Substitutions in a minibinder against a YdhG-like domain-containing protein

Target, a YdhG-like domain-containing protein: MFTKKGDAAVLAKLRAMPAPYDGIGERLHAIIRENAPGLEPVVRWGLPFYVGGGEDVCYIKPGDTYVAFGFGETVNPAFEEGASMHPIVWNVTALDAETEARIAALVAKAVA

Starting binder: SAKERIRRLVRTYKDLKRRGVASPMELDAYAFRIAYLVYKHFPQFAPPSDDEDVDANAPQRKLIRQIAGADAGNSEVAKALA

This is the structural model for those sequences.
């Protein structure tokens, strides 16, 4: 196997982070799975990816002082044509209800 | 092209770092995006996919030094992006 797959492999990576980022990572995983259940969770290059149709849709990058969350090269649900600034990565230091809802909406839009 | 997109991000990263206008967290976001595109389009520079113990952060830091830092002079990845 070149790539570890499944929830267990992804959760092992996320749970290895120091608190509170282990919990943030696990919650992000749950949000992605709930809002895009068709994506395949895999570990690649030391981090979780969520793959659909052979493309990276989104990923979680483990960290010590924040958790990075982002979308693949060809998928960017936050893209606004004509905008002077385009988000590339979100650095998550805490999850509140507003942040969770925003991430859920972005994930759902990415797979729509 | 992927090469041109990576080069643009590297220029932005270097400029933000030189000017001191970006936080370490913001610079790290650019560094990871650079690393992601490099690993995807130049997989010879990617860390092993089958190694469960691969730390995502250490290879990223090494790659950025090779592209935009002290090691950039003759690195293979810097030559590939030139």
């Amino acid at each position: 196997m070149f790539t570890k797959k499944g929830d267990a492999a992804v959760l092992a990576k996320l749970r290895a982070m120091p608190a509170p980022y282990d919990g943030i990572g696990e919650r992000l995983h749950a949000i992605i799975r709930e809002n895009a259940p068709g994506l395949e969770p895999v570990v690649r290059w030391g981090l979780p990816f969520y793959v659909g149709g052979g493309e990276d849709v989104c990923y979680i990058k483990p960290g010590d002082t924040y958790v990075a969350f982002g979308f693949g090269e060809t998928v960017n649900p936050a893209f606004e044509e004509g905008a002077s600034m385009h988000p590339i990565v979100w650095n998550v230091t805490a999850l509140d209800a507003e942040t969770e809802a925003r991430i859920a909406a972005l994930v759902a839009k990415a797979v729509a | 092209s992927a090469k041109e997109r990576i080069r643009r991000l590297v220029r932005t990263y270097k400029d933000l770092k030189r000017r001191g206008v970006a936080s370490p967290m913001e610079l790290d976001a650019y560094a990871f995006r650079i690393a992601y595109l490099v690993y995807k389009h130049f997989p010879q520079f990617a860390p092993p996919s089958d190694d469960e113990d691969v730390d995502a952060n250490a290879p990223q830091r090494k790659l950025i030094r090779q592209i935009a830092g002290a090691d950039a002079g003759n690195s293979e990845v810097a030559k590939a992006l030139a």

All structures and binding outcomes described here were computed, and none was measured.

1. The first variant changed binder tyrosine 36 to asparagine and alanine 46 to leucine. (Three-letter names denote target residues unless marked as the binder's.) The tyrosine, in helix 2, packed against Trp45, Phe49 and Gly72 and hydrogen-bonded to Asp56; the alanine, in a loop, touched Trp45. The variant ranked far worse than its parent, the starting design, and could not be placed reliably on the target. Small, polar asparagine probably suited the aromatic patch poorly, though leucine may also have crowded Trp45.

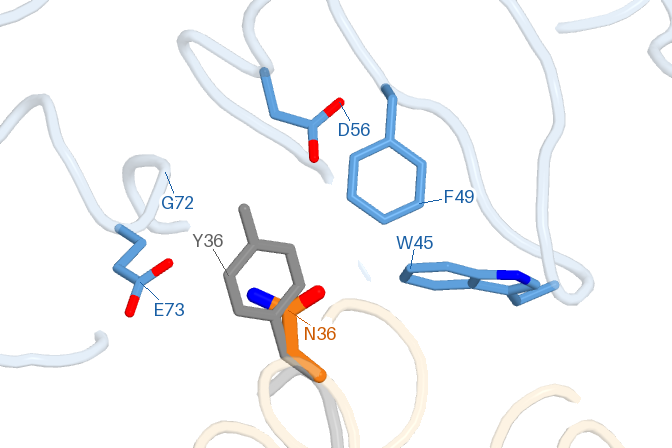
Tyrosine 36 to asparagine, overlaid on the parent's pose near Trp45, Phe49 and Asp56, with the old side chain gray, the new orange and target residues blue. Throughout, dashed lines are the polar contacts of just the one model drawn; some don't hold up in repeat predictions, and the text doesn't count them.

2. Tyrosine 36 to leucine was paired with tyrosine 39 to valine. Both helix 2 rings had rested on Trp45. This variant also ranked far worse, with no dependable pose. Removing both rings together may have left too little surface against the tryptophan, but neither substitution could be blamed individually.

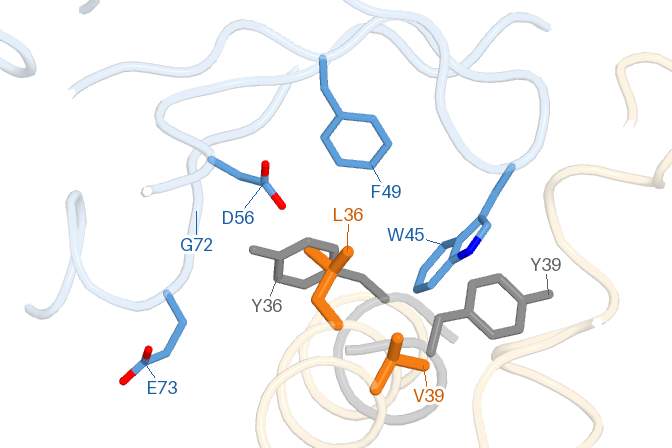
Tyrosine 36 to leucine and tyrosine 39 to valine, with Trp45, Phe49 and Asp56.

3. Next came tyrosine 30 to phenylalanine, aspartate 50 to phenylalanine and asparagine 57 to proline. The tyrosine lay against Ile88, the loop aspartate had no regular partner, and the helix 3 asparagine hydrogen-bonded to Lys61 and the Pro62 backbone. The result ranked worse. None of the new residues held a contact, the binder shifted, and its Asp28 lost a salt bridge to Lys61. Proline cannot replace asparagine's hydrogen bonds and may have distorted the helix.

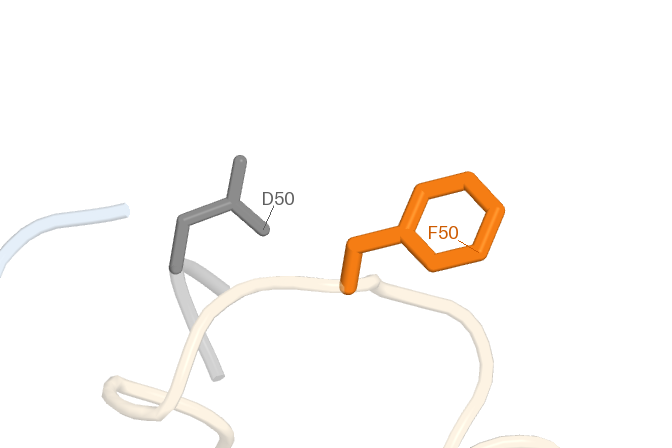
Aspartate 50 to phenylalanine, with no target residue near enough to draw.

4. This variant combined arginine 5 to histidine, arginine 33 to glutamate and glutamine 60 to aspartate. Arginine 5, in helix 1, formed a salt bridge with Glu73; arginine 33, in helix 2, hydrogen-bonded to the Phe71 backbone and lay on Ile88; the helix 3 glutamine hydrogen-bonded to Lys61. It ranked worse, and its placement was uncertain. Glutamate cannot donate a hydrogen bond to a backbone carbonyl, and its charge may have been unwelcome near Glu73.

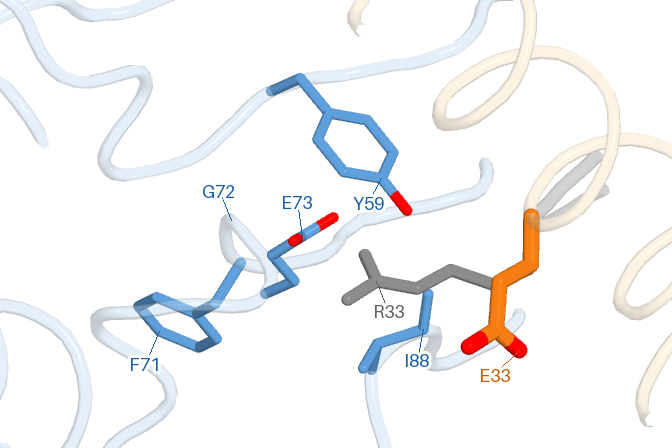
Arginine 33 to glutamate, with Phe71, Glu73 and Ile88.

5. Arginine 5 to tyrosine, phenylalanine 32 to threonine and valine 54 to leucine were made together. The arginine paired with Glu73, and the helix 2 phenylalanine packed on Leu47, Tyr59 and Lys61. The loop valine touched Gly46 and hydrogen-bonded to Lys13 through the backbone. The variant ranked better and became the parent. Threonine hydrogen-bonded to Lys61 and packed against it and Val89, leucine added contact with Trp45, and tyrosine only grazed Ile88. A polar partner for the lysine and fuller coverage of the tryptophan could each have helped.

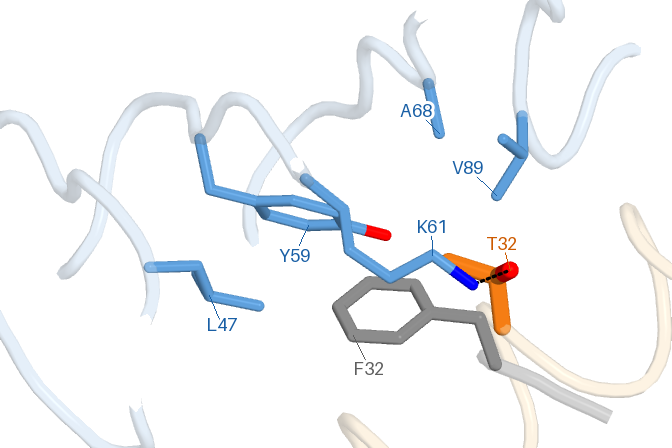
Phenylalanine 32 to threonine, with Leu47, Tyr59, Lys61 and Val89.

6. The substitutions were tyrosine 5 to isoleucine, histidine 41 to tyrosine and glutamate 52 to glutamine. The tyrosine brushed Ile88, the helix 2 histidine hydrogen-bonded to Glu73, and the loop glutamate made a salt bridge with Lys4 and a backbone hydrogen bond with Lys13. The ranking was worse. Isoleucine barely reached Glu73, and the new tyrosine kept the histidine's contacts. Glutamine merely lay against Lys4, and binder Lys40 lost its salt bridge to Glu73, suggesting a cost from weaker charge pairing.

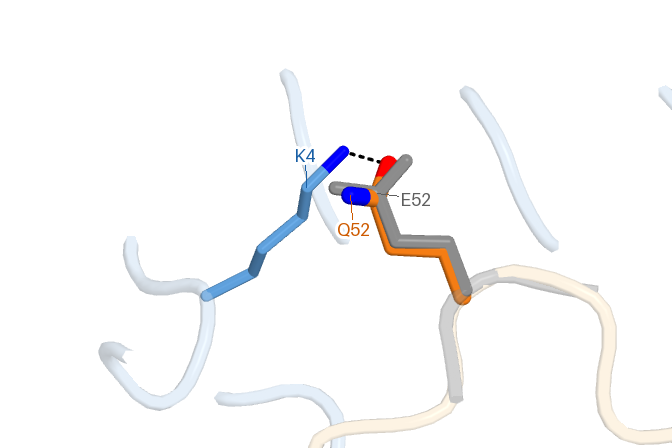
Glutamate 52 to glutamine, with Lys4.

7. Aspartate 28 to glutamine accompanied tyrosine 39 to arginine and serine 49 to glycine. The helix 2 aspartate bridged to Lys61 and hydrogen-bonded to Tyr66, the tyrosine rested on Trp45, and the loop serine skimmed Trp45 and the target's amino terminus. The combination ranked far worse. Glutamine retained Tyr66 and arginine retained Trp45, while glycine held no contact. Lys61 lost the salt bridge and its hydrogen bonds to binder Thr32 and Gln60, so the negative charge may have organized this polar cluster.

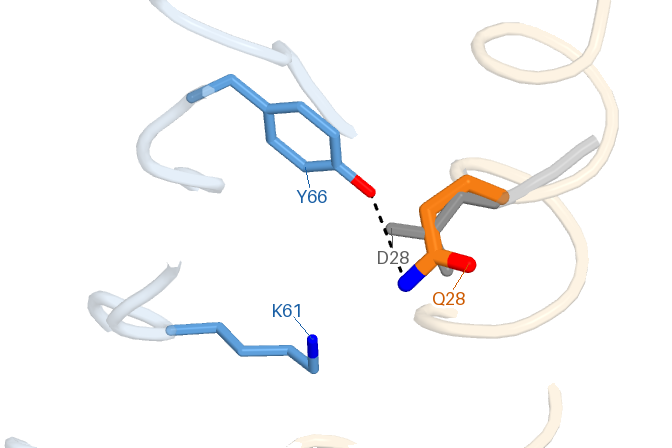
Aspartate 28 to glutamine, with Lys61 and Tyr66.

8. Tyrosine 36 to phenylalanine was tried with histidine 41 to lysine. Besides its aromatic packing, the tyrosine hydrogen-bonded to Asp56 and the Glu73 backbone; the histidine also bonded to Glu73. The pair ranked worse. Phenylalanine sat among Trp45, Leu47, Phe49 and Tyr59, but the new lysine found no steady partner. Although binder Lys40 gained a salt bridge to Asp56, losing both residues' hold on Glu73 may have mattered more.

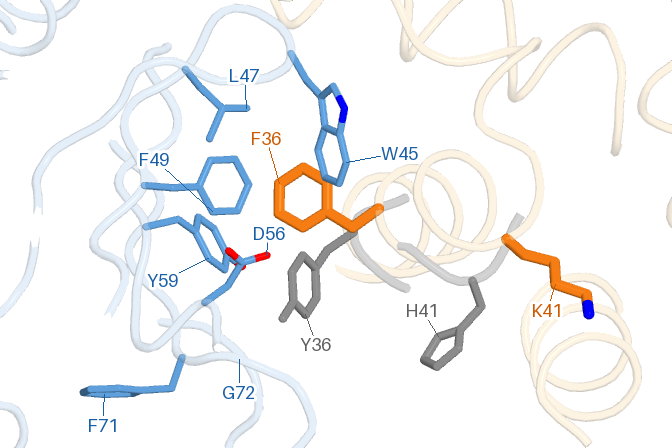
Tyrosine 36 to phenylalanine and histidine 41 to lysine, with Trp45, Leu47, Phe49, Asp56 and Tyr59.

9. This variant carried threonine 32 to valine, aspartate 53 to lysine and leucine 54 to methionine. The threonine hydrogen-bonded to Lys61, the loop aspartate grazed Lys13, and the leucine covered Trp45 and Gly46. It ranked worse than the parent. Valine packed on Tyr59, Lys61, Ala68 and Val89 but, lacking a hydroxyl, made no hydrogen bond. That loss was one plausible cause; methionine also gave up Gly46, and the new lysine put a like charge beside Lys13.

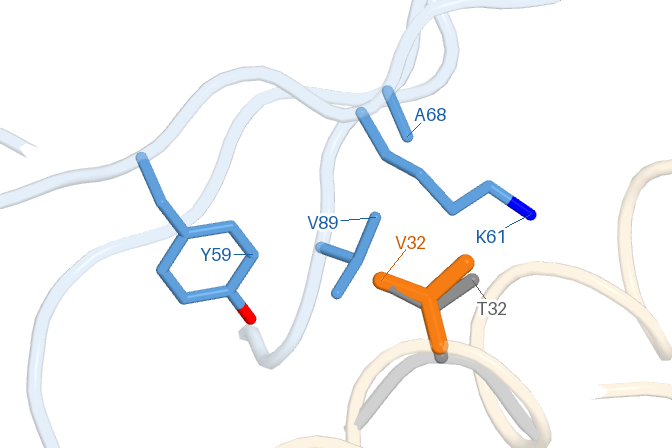
Threonine 32 to valine, with Tyr59, Lys61, Ala68 and Val89.

10. Helix 2 received methionine 25 to leucine and alanine 29 to serine. The methionine packed on Tyr66 and Asn91, with a backbone hydrogen bond to the latter, and the alanine lightly touched Ile88, Val89 and Asn91. Ranking better, this variant became the parent. Both positions kept the same contacts, which left the gain unexplained locally. In helix 1, however, binder Tyr5 now met Ala78, and binder Arg8 hydrogen-bonded to the Phe79 backbone and lay against Glu81. A subtle reseating may have engaged this target loop.

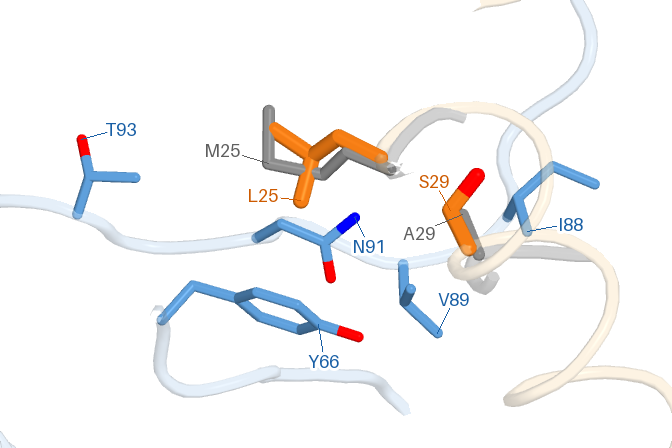
Methionine 25 to leucine and alanine 29 to serine, with Tyr66, Ile88, Val89 and Asn91.

11. Arginine 33 to glutamate, tyrosine 36 to glutamine and asparagine 57 to histidine followed. The arginine hydrogen-bonded to the backbones of Phe71 and Asn76, the tyrosine filled the aromatic patch, and the asparagine bonded to Lys61 and Pro62. A far worse ranking resulted. Glutamate bonded to Tyr59 instead, glutamine lost Trp45, and histidine kept Pro62 but lost Lys61. The binder shifted and helix 1 lost contacts with Ala78 and Phe79, perhaps because helix 2 was no longer well anchored.

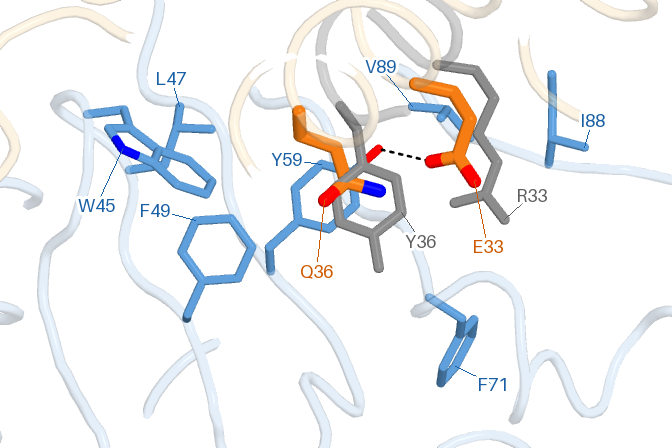
Tyrosine 36 to glutamine and arginine 33 to glutamate, with Trp45, Phe49, Tyr59, Phe71 and Ile88.

12. The next set was tyrosine 5 to phenylalanine, arginine 33 to methionine and glutamate 52 to methionine. The tyrosine packed on Ala78 and Phe79, the arginine bonded to Phe71 and Asn76, and the glutamate paired with Lys4. The variant ranked far worse. Phenylalanine moved to Glu73, methionine 52 traded the salt bridge for packing on Ala9 and Val43, and methionine 33 touched Glu73 and Ile88 without hydrogen bonding. Helix 1 lost contacts with Phe79 and Glu81. Nonpolar packing apparently could not replace the polar anchors.

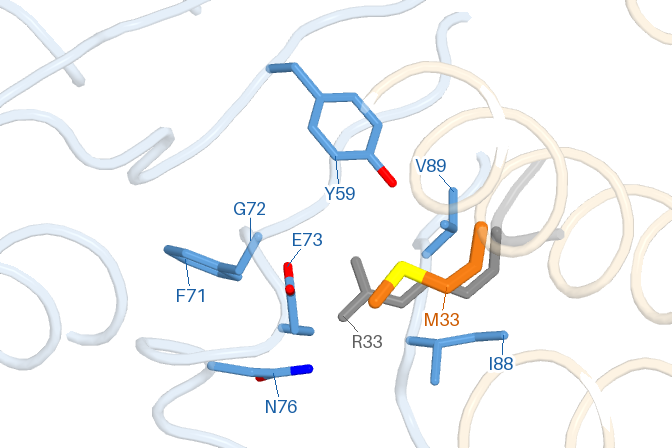
Arginine 33 to methionine, with Phe71, Glu73, Asn76 and Ile88.

13. Leucine 25 to histidine was combined with tyrosine 39 to tryptophan. The leucine contacted Tyr66 and Asn91, and the tyrosine contacted Trp45. The ranking was essentially unchanged, and the parent was retained. Histidine kept Tyr66 and the backbone bond to Asn91, while tryptophan still packed on Trp45. Binder Leu54 lost its contacts, possibly offset by new ones to Lys4 and Pro62. Both positions seemed to tolerate these rings.

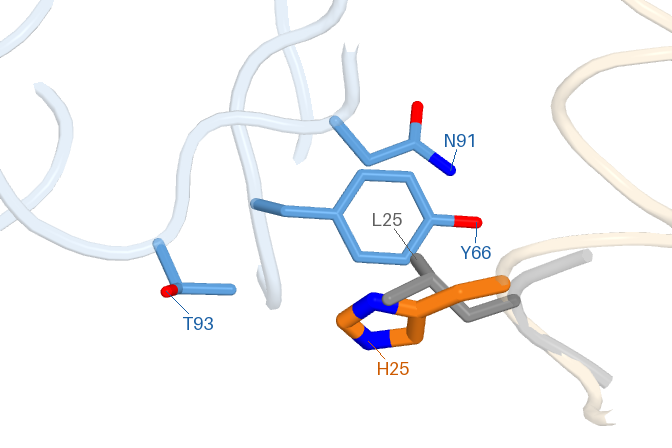
Leucine 25 to histidine, with Tyr66, Asn91 and Thr93.

14. This variant introduced arginine 8 to phenylalanine, serine 29 to methionine and alanine 56 to glutamate. The arginine engaged Phe79 and Glu81, the serine lay near Asn91, and the helix 3 alanine sat against Gly46 and Leu47. It ranked far worse. Methionine packed on Asn91 and glutamate kept only Leu47. Phenylalanine had no steady partner, and binder Tyr5 and Leu9 also left Phe79. The arginine's hydrogen bond may have secured helix 1, and glutamate may have been too large for the alanine's niche.

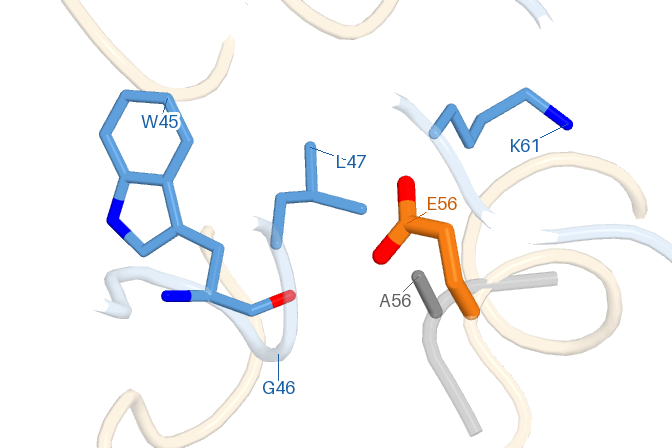
Alanine 56 to glutamate, with Trp45, Gly46, Leu47 and Lys61.

15. Tyrosine 5 to valine was made alongside proline 47 to valine. The tyrosine covered Ala78 and Phe79, and the loop proline lay on Trp45. These substitutions ranked far worse. Valine 47 preserved the Trp45 contact, but valine 5 made no lasting contact, and binder Arg8 and Leu9 lost Phe79. Valine was probably too short to reach the target loop, although losing proline's rigidity could also have contributed.

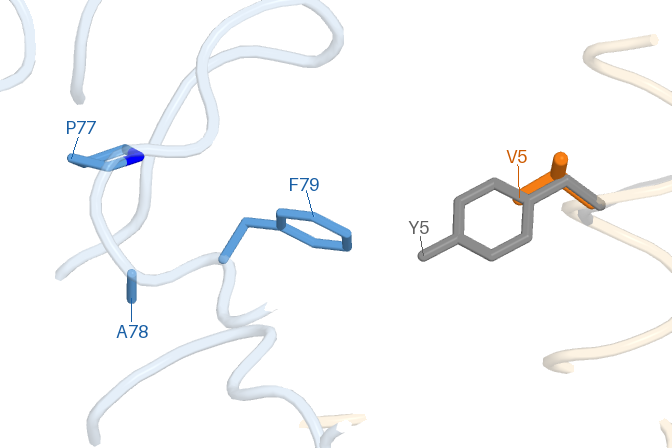
Tyrosine 5 to valine, with Pro77, Ala78 and Phe79.

16. Arginine 8 to glutamate was paired with glutamine 60 to glutamate. The arginine bonded to the Phe79 backbone beside Glu81, and the glutamine bonded to Lys61. Again the variant ranked far worse. Glutamate 8 held no contact, the binder moved, and helix 1 lost Ala78 and Phe79. Repulsion from Glu80 and Glu81 likely compounded the missing hydrogen bond. Glutamate 60 touched Lys61 but formed no salt bridge despite its opposite charge.

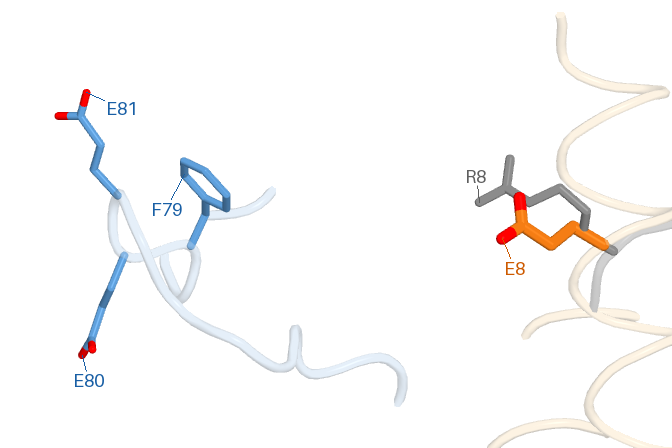
Arginine 8 to glutamate, with Phe79, Glu80 and Glu81.

17. Leucine 37 to valine, alanine 46 to tyrosine and glutamate 52 to isoleucine came next. The helix 2 leucine packed on Glu73, the alanine on Trp45, and the glutamate paired with Lys4. The variant ranked far worse and yielded no trustworthy complex to explain why. As in variant 1, a large side chain at position 46 may not have fitted beside the tryptophan.

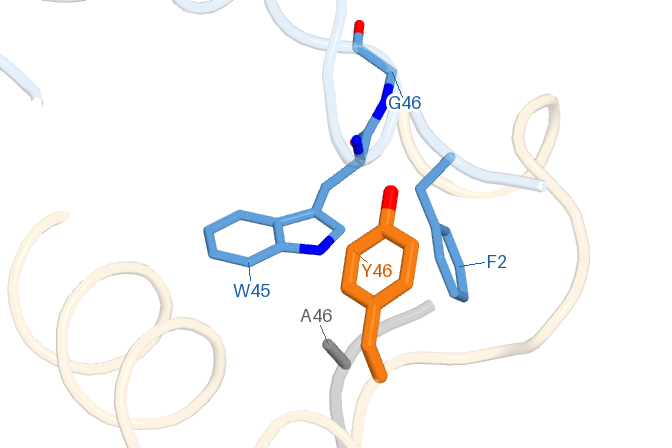
Alanine 46 to tyrosine, with Phe2, Trp45 and Gly46.

18. The substitutions here were arginine 33 to glutamine, lysine 40 to asparagine and alanine 56 to histidine. The arginine bonded to Phe71 and Asn76, the helix 2 lysine bridged to Glu73, and the alanine touched Gly46 and Leu47. The outcome was a far worse ranking. Glutamine packed on Ile88 and Val89 without the backbone bonds, asparagine only brushed Trp45 and Asp56, and helix 1 lost contacts. Histidine gained a bond to the Pro62 backbone, apparently too little to offset removing both long, basic side chains.

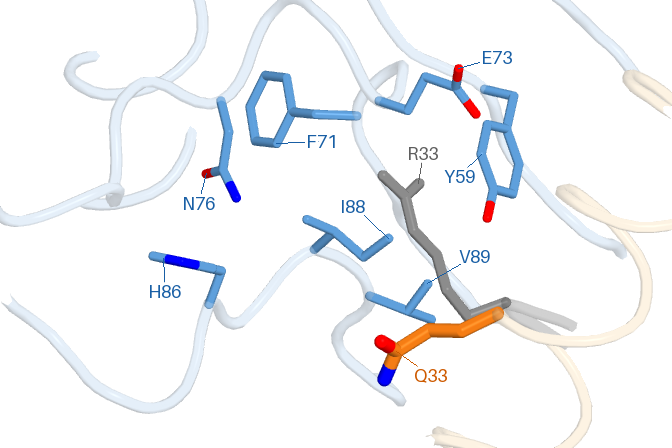
Arginine 33 to glutamine, with Phe71, Asn76, Ile88 and Val89.

19. Threonine 12 to methionine, leucine 25 to methionine and tyrosine 36 to leucine were combined. The helix 1 threonine had no steady partner, the leucine contacted Tyr66 and Asn91, and the tyrosine occupied the aromatic patch while bonding to Asp56 and Glu73. This variant ranked better and was kept. Methionine 12 reached Phe79 and His86, plausibly reinforcing helix 1, while methionine 25 kept its packing without the backbone bond. Leucine 36 nestled among Trp45, Leu47, Phe49 and Tyr59, suggesting that nonpolar packing sufficed there. The same leucine had appeared in variant 2, but in a different parent and without binder Tyr39.

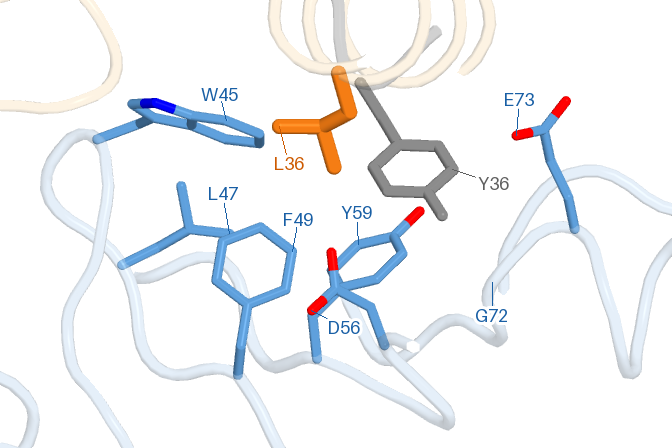
Tyrosine 36 to leucine, with Trp45, Leu47, Phe49 and Tyr59.

Variant 19 was the best overall, ranking far better than the start, with a confidently predicted interface. It carried binder Tyr5, Met12, Ser29, Thr32, Leu36 and Leu54, with position 25 restored to methionine.

Final binder: SAKEYIRRLVRMYKDLKRRGVASPMELDSYATRIALLVYKHFPQFAPPSDDEDLDANAPQRKLIRQIAGADAGNSEVAKALA

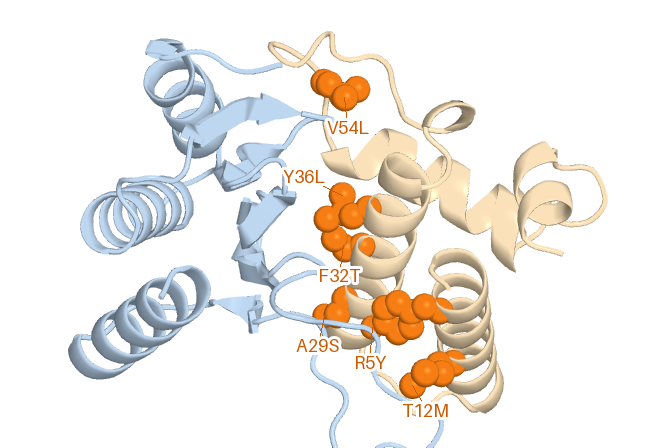
The final complex, with the target pale blue, the binder pale orange and side chains that differ from the start as orange spheres.

Most substitutions were tested only in groups, so individual preferences remained inferences. Around the target's Trp45, Leu47 and Phe49, the predictions favored nonpolar cover: leucine or tyrosine at binder position 36, an aromatic ring at 39, proline at 47, leucine at 54, and small alanines at 46 and 56. At Lys61 they favored polar partners, namely binder Asp28, Thr32, Asn57 and Gln60. Binder Arg33 supplied backbone hydrogen bonds to Phe71 and Asn76, while binder Lys40 and His41 complemented Glu73. The target loop around Phe79 was best served by binder Tyr5, Arg8 and Met12.

The predictions disfavored replacing either arginine, especially with an acid, shortening position 5, neutralizing 28 or 52, placing a polar amide at 36, enlarging 46 or 56, and removing the rings at 36 and 39 together.